# Mutating a minibinder against a DUF488 protein

The target is a bacterial DUF488 domain-containing protein.

Target sequence: MRIYTIGFSKKSAEQFFGLLQNNNVTKLIDVRLNTQSQLSGFAKGRDLAYFLKKICNIEYKHFPELAPSKELLNDYRKKFITWEEYVIIYNSLISKRNKLQSFQVEHFVNACLLCSEATPEQCHRRLAAEFLAEFDSRLEIIHL

Starting binder sequence: QDPEERRIIRLARAMLAGFPPAERDRRLERIVRYLRGFADDPLVRRRVARLARRRRAAAEEPQQ

Computed backbone of the complex, before any changes:
């Protein structure tokens, strides 16, 4: 059982969609707070859903419960908090949301979490994948 | 006098350990706001304590 992550920054559309197809991803789960920025290009949420369906036959879902809060995202981008502080705050936030809503881990199997960052090292998509994998040790995380 | 508030502030100060005093003062209120939402989570407290220990150890050793 696998969960994937991907970022769209510094990827061409060909690279991005090819990675999803080559790994037999069945669903893209967008964990961005804002999915509609014109600066996202092919990854603007409405357009991305269309391209995923037409190019890859992949379902698109926006899941903001795994996005950072607006305050947390802004504070990190403005350097008011460090990555290490962000990790603690973000993990606490999604843990609290899970207690209220009971995330269904089975919905993330063979799915790919999407955010903007080119690499997973300092991206909430990695933290989200790690959080979900804690509920099922058979779940292998693959960063594309 | 609120024991919970004192605990949240102590946790926030631990999270900021190792930074210069002026930087800690600037950031304290912001960190307190974040921690107020989840200071009772034992996992949060453990992770903050680990971070604080690592930062204190780094601050006591030569930087270069």
């Amino acid at each position: 059982m696998r969960i994937y992550t991907i970022g769209f920054s510094k990827k061409s559309a060909e690279q991005f969609f090819g990675l999803l197809q080559n790994n037999n991803v069945t669903k893209l789960i967008d964990v961005r707070l804002n999915t509609q920025s014109q600066l996202s290009g092919f990854a603007k949420g409405r357009d991305l859903a269309y391209f995923l369906k037409k190019i890859c036959n992949i379902e698109y879902k926006h899941f903001p419960e795994l996005a950072p809060s607006k305050e947390l995202l802004n504070d990190y981008r403005k350097k008011f908090i460090t990555w290490e502080e962000y990790v603690i705050i973000y993990n606490s936030l999604i843990s609290k949301r899970n207690k209220l809503q009971s995330f269904q881990v089975e919905h993330f199997v063979n799915a790919c979490l999407l955010c903007s960052e080119a690499t997973p090292e300092q991206c909430h998509r990695r933290l989200a994948a790690e959080f979900l994998a804690e509920f099922d040790s058979r779940l292998e995380i693959i960063h594309l | 006098q609120d024991p919970e508030e004192r605990r949240i502030i102590r946790l926030a100060r631990a999270m900021l350990a190792g930074f210069p005093p002026a930087e800690r003062d600037r950031r304290l209120e912001r960190i307190v706001r974040y921690l107020r939402g989840f200071a009772d989570d034992p996992l949060v407290r453990r992770r903050v304590a680990r971070l604080a220990r690592r930062r204190r150890a780094a601050a006591e050793e030569p930087q270069q």

Every structure and outcome here is computed rather than measured, so treat each as a plausible but untested prediction.

1. The starting binder is our first baseline. Its Met15 rests on the target's Glu85 and Ile88, Arg30 forms a salt bridge with target Asp75 and lies against Phe80, and Val44 grazes target Ile88 and Ser92. Does mutating methionine 15 to arginine, arginine 30 to isoleucine and valine 44 to tyrosine reduce affinity? Prediction: yes, sharply. The binder shifts, with Arg15 keeping only Ile88, Ile30 losing the salt bridge and Tyr44 reaching target Lys96 and Leu100. The lost charge pair may matter, but no mutation can be blamed alone.

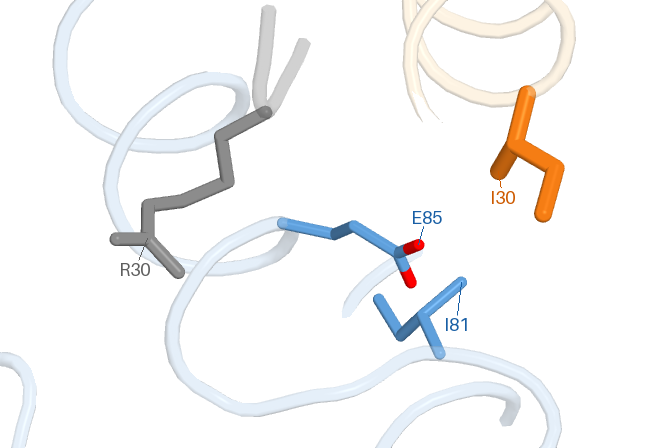
Arginine 30 to isoleucine near target Ile81 and Glu85, with the old binder laid onto the new pose (old side chain gray, new orange, target residues blue). Throughout, dashed lines are the polar contacts of just the one model drawn; some don't hold up in repeat predictions, and the text doesn't count them.

2. Binder Ile31 only brushes target Ile81 and Glu85, much as Val44 brushes Ile88 and Ser92. Isoleucine 31 to methionine with valine 44 to threonine: keep or toss? Prediction: keep; modelled binding improves, and this becomes the baseline. Met31 settles against Ile81, Thr44 hydrogen-bonds to Ser92, and binder Arg47 picks up target Asn91. Methionine offers flexible reach, while threonine supplies a hydroxyl at valine's size, so either or both could explain the gain.

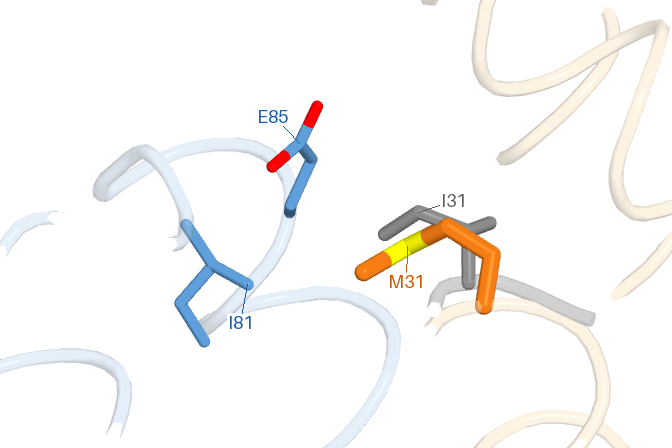
Isoleucine 31 to methionine, with target Ile81 and Glu85.

3. Binder Gly37, in a loop, grazes target Lys96, while Arg55, on the third helix, hydrogen-bonds to target Thr82 and forms a salt bridge with Glu85. Do glycine 37 to alanine and arginine 55 to leucine tend to improve or spoil binding? Prediction: they spoil it badly. The candidate has no reliable position on the target. Leucine cannot make arginine's polar bonds, and alanine may strain the loop, but the effects cannot be separated.

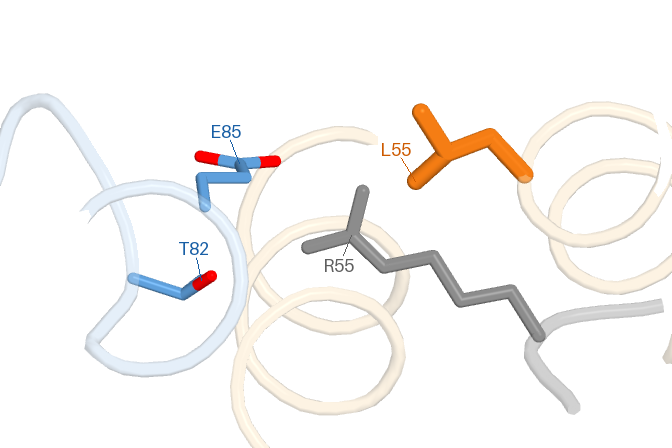
Arginine 55 to leucine, laid onto the baseline's pose near target Thr82 and Glu85.

4. Would a candidate with only arginine 55 to phenylalanine, replacing that same partner of target Thr82 and Glu85, be preferred over the baseline? Prediction: no, the baseline is expected to bind far better. Phe55 finds no lasting contact and the binder shifts. New contacts appear, including a salt bridge from binder Glu4 to target Lys99, but Arg30 loses its bridge to Asp75 and Thr44 its bond to Ser92. Arg55's polar bonds probably help anchor the whole pose.

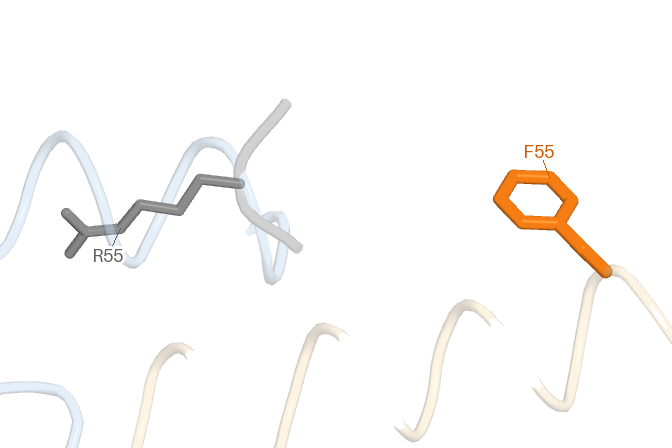
Arginine 55 to phenylalanine, with the old binder laid onto the new pose and no target residue close enough to draw.

5. On the binder's second helix, Tyr34 lies against target Glu71, Leu72, Asp75 and Ile89, hydrogen-bonding to Asp75 and the backbone of Glu71 and Leu72. With tyrosine 34 to histidine, would the binder hold on more firmly? Prediction: yes, more firmly, and His34 joins the baseline. It keeps those neighbors and the Asp75 bond but gives up the backbone bonds, while binder Met31 gains contact with target Glu85. A smaller polar ring may simply fit this acidic spot more comfortably.

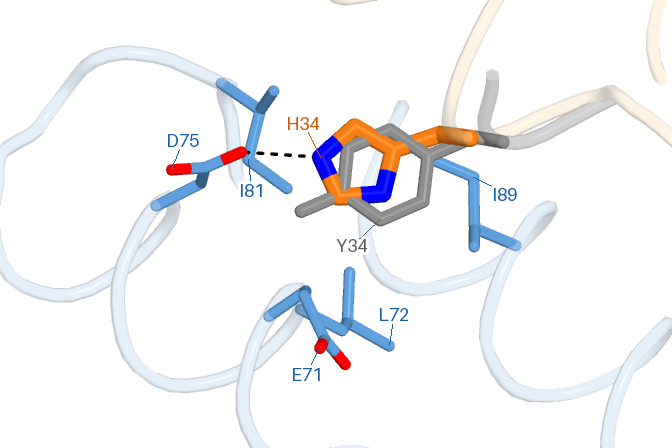
Tyrosine 34 to histidine among target Glu71, Leu72, Asp75, Ile81 and Ile89.

6. Arg47, on the binder's third helix, leans on target Ile88 and Asn91. How does arginine 47 to tyrosine change affinity? Prediction: it probably lowers it. Tyr47 touches Ile88 but not Asn91. That lost contact need not be the cause, as a rigid ring may suit this position less well than a flexible polar chain.

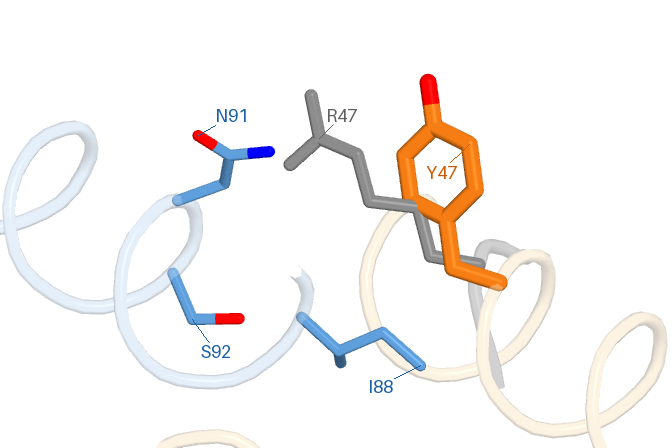
Arginine 47 to tyrosine, with target Ile88, Asn91 and Ser92.

7. The binder's loop residue Phe38 covers target Ser92, Leu93 and Lys96, its Val48 sits on Ile88, and its Arg55 holds Thr82 and Glu85. Does mutating phenylalanine 38 to isoleucine, valine 48 to phenylalanine and arginine 55 to asparagine reduce affinity? Prediction: yes, greatly. Ile38 retains only Ser92, Phe48 still meets Ile88, and Asn55 has no stable partner. Losing Arg55 is a likely contributor, given candidate 4, though the other mutations may add to the damage.

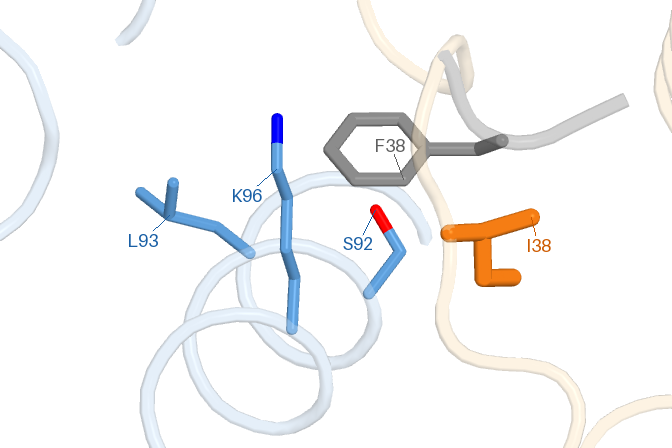
Phenylalanine 38 to isoleucine, with target Ser92, Leu93 and Lys96.

8. Binder Arg30 pairs with target Asp75 and touches Phe80, while binder Leu51 rests on Glu84 and Ile88. Arginine 30 to leucine with leucine 51 to threonine: keep or toss? Prediction: toss; computed binding worsens. Leu30 touches target Phe80 and Ile81 but loses Asp75, and Thr51 keeps only Ile88. Binder Arg55 loses its Thr82 bond and bridges to Glu84, while binder Arg27 bridges to Glu85. These new charge pairs apparently cannot make up for the losses.

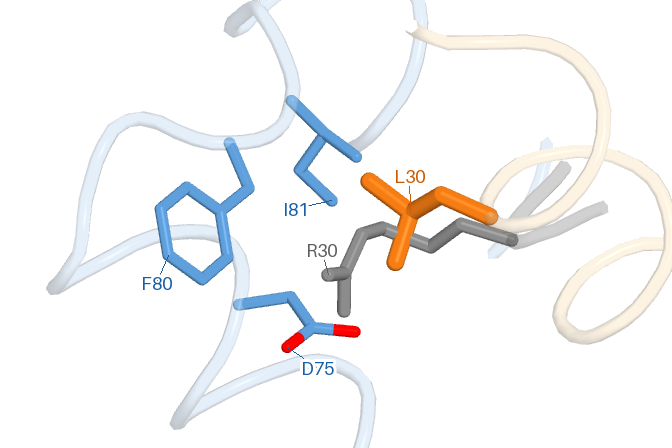
Arginine 30 to leucine, with target Asp75, Phe80 and Ile81.

9. Neither Ala14, on the binder's first helix, nor Gln63, in its tail, makes lasting contact with the target. Do alanine 14 to glutamine and glutamine 63 to arginine tend to improve or spoil binding? Prediction: they seem to do neither, and the baseline stays. The new side chains also stay off the target, which probably explains the tie. Binder Arg27 loses its hydrogen bond to the backbone of target Phe80 at no evident cost.

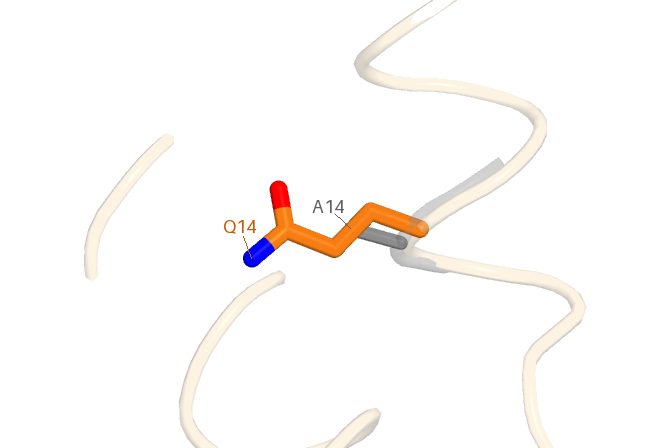
Alanine 14 to glutamine, with no target residue close enough to draw.

10. Val48, on the binder's third helix, sits against target Ile88. Would a candidate with valine 48 to tyrosine be preferred over the baseline? Prediction: no, the baseline is expected to bind far better. No trustworthy bound arrangement emerges, so there are no new contacts to inspect. A plausible reading is that tyrosine is too bulky for a spot where the helices meet closely.

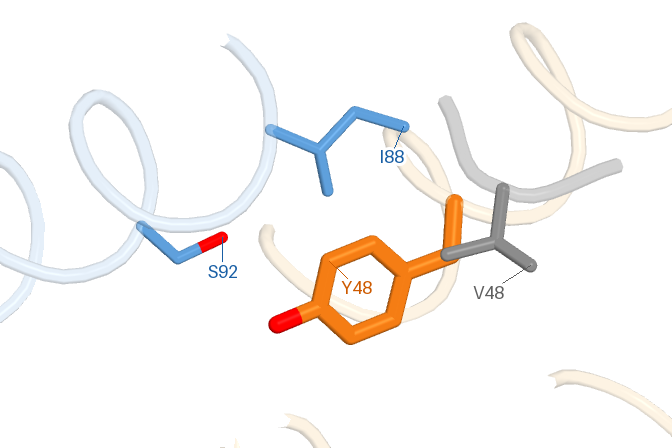
Valine 48 to tyrosine, with target Ile88 and Ser92.

11. Binder Phe38 spreads across target Ser92, Leu93 and Lys96. With phenylalanine 38 to asparagine, would the binder hold on more firmly? Prediction: no, less firmly. Asn38 reaches only Ser92. A small polar amide is probably a poor substitute for a ring that covers leucine and the greasy stem of lysine.

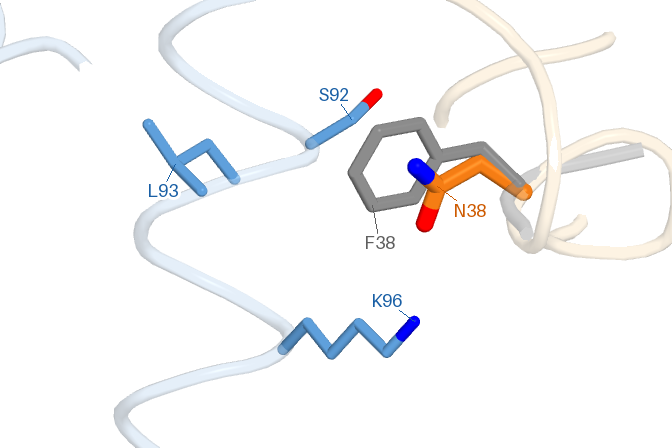
Phenylalanine 38 to asparagine, with target Ser92, Leu93 and Lys96.

12. Binder Ile8 and Ile9 have no consistent target contact, and its loop residue Phe19 just skims target Thr82 and Glu85. How do isoleucine 8 to threonine, isoleucine 9 to glutamate and phenylalanine 19 to tyrosine change affinity? Prediction: they probably raise it, and all three enter the baseline. Tyr19 hydrogen-bonds to Glu85, while Thr8 and Glu9 stay off the target. Tyrosine's added hydroxyl is the most visible explanation, though it is not tested alone.

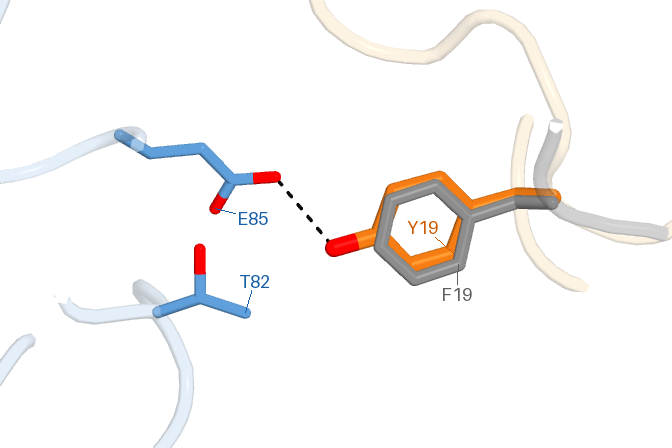
Phenylalanine 19 to tyrosine, with target Thr82 and Glu85.

13. Binder Arg30 engages target Asp75 and Phe80, Met31 rests on target Glu85, and Val48 on target Ile88. Does mutating arginine 30 to alanine, methionine 31 to histidine and valine 48 to lysine reduce affinity? Prediction: yes, steeply. The candidate cannot be placed on the target with confidence. Removing a salt bridge, swapping a pliable chain for a ring and putting a charge against Ile88 could each contribute.

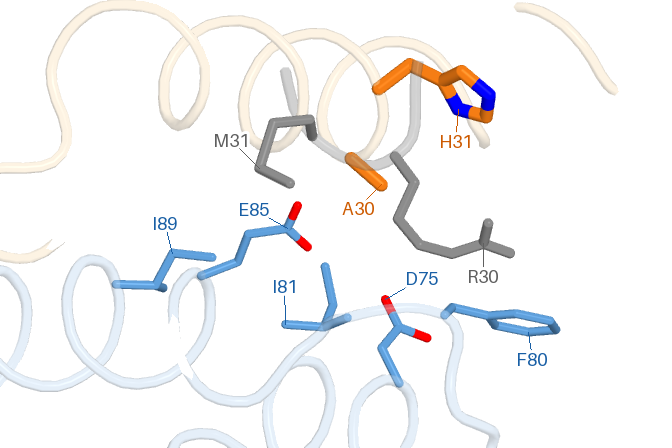
Arginine 30 to alanine and methionine 31 to histidine, laid onto the baseline's pose near target Asp75, Phe80, Ile81, Glu85 and Ile89.

14. Binder Arg47 still lies along target Ile88 and Asn91. Arginine 47 to glutamine: keep or toss? Prediction: either; modelled binding is about the same, and the baseline retains arginine. Gln47 keeps Ile88 and loses Asn91, just as tyrosine does in candidate 6. Neither the charge nor the Asn91 contact seems essential, so tyrosine's penalty more likely comes from its shape.

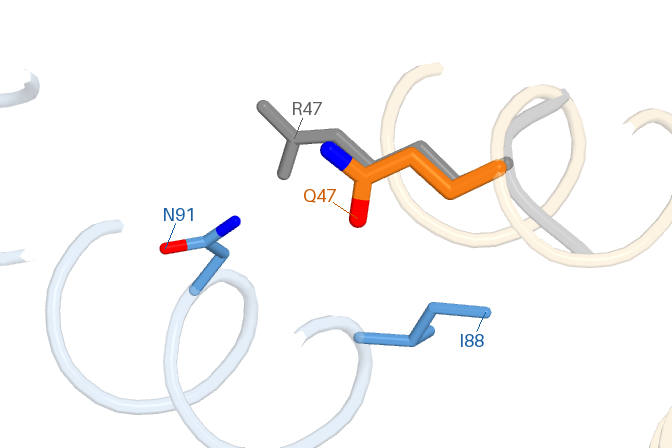
Arginine 47 to glutamine, with target Ile88 and Asn91.

15. Binder His34 nestles among target Glu71, Leu72, Ile81 and Ile89 and hydrogen-bonds to Asp75, while binder Arg55 holds Thr82 and Glu85. Do histidine 34 to lysine and arginine 55 to histidine tend to improve or spoil binding? Prediction: they spoil it severely. No convincing complex forms. Lysine may fill the ring's niche poorly, and histidine, shorter than arginine and mostly neutral, is unlikely to replace its salt bridge.

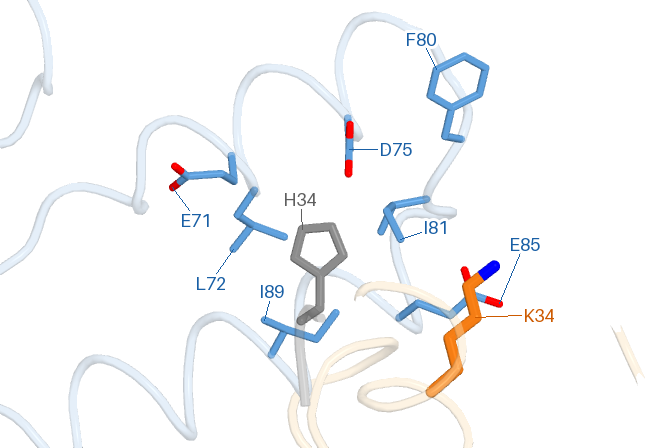
Histidine 34 to lysine, laid onto the baseline's pose near target residues including Glu71, Leu72, Asp75 and Ile89.

16. Binder Phe38 covers target Ser92, Leu93 and Lys96, and binder Leu51 meets Glu84 and Ile88. Would a candidate with phenylalanine 38 to tryptophan and leucine 51 to threonine be preferred over the baseline? Prediction: no, the baseline is expected to bind much better. Trp38 keeps the same partners, but Thr51 only grazes Glu84 and Ile88, and binder Asp41 loses a salt bridge to target Lys99. Threonine, also present in candidate 8, may be too short here, though the larger ring could also disturb the loop.

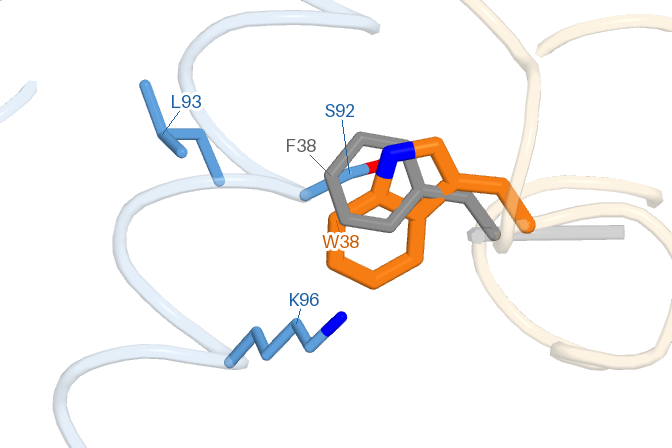
Phenylalanine 38 to tryptophan, with target Ser92, Leu93 and Lys96.

The best design is candidate 12, with a confidently modelled interface and far better predicted binding than the start. It carries isoleucine 8 to threonine, isoleucine 9 to glutamate, phenylalanine 19 to tyrosine, isoleucine 31 to methionine, tyrosine 34 to histidine and valine 44 to threonine.

Final binder sequence: QDPEERRTERLARAMLAGYPPAERDRRLERMVRHLRGFADDPLTRRRVARLARRRRAAAEEPQQ

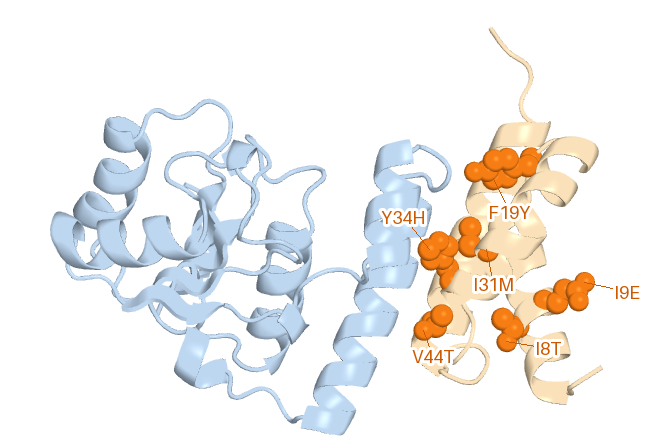
The final complex, with the target pale blue, the binder pale orange and the side chains that differ from the start as orange spheres.

So what does this target want? The predictions favor positive charges and hydrogen-bond donors facing its acidic residues: binder Arg55 and Tyr19 at target Glu85, and binder Arg30 and His34 at target Asp75. Single mutations support Arg55 and the compact ring of His34, while the evidence for Arg30 and Tyr19 comes from combined changes. The same caveat applies to the binder's flexible Met31 and to Thr44, whose hydroxyl meets target Ser92.

Nearby, the predictions favor nonpolar side chains of fitting size: the binder's small Val48 and longer Leu51 against target Ile88, and its aromatic Phe38 over target Leu93 and Lys96. Binder position 47 accepts flexible arginine or glutamine. They argue against trading away Arg55, putting tyrosine at 47 or 48, or shrinking Phe38 to a polar residue, and, less certainly, against removing the charge at 30 or shortening Leu51.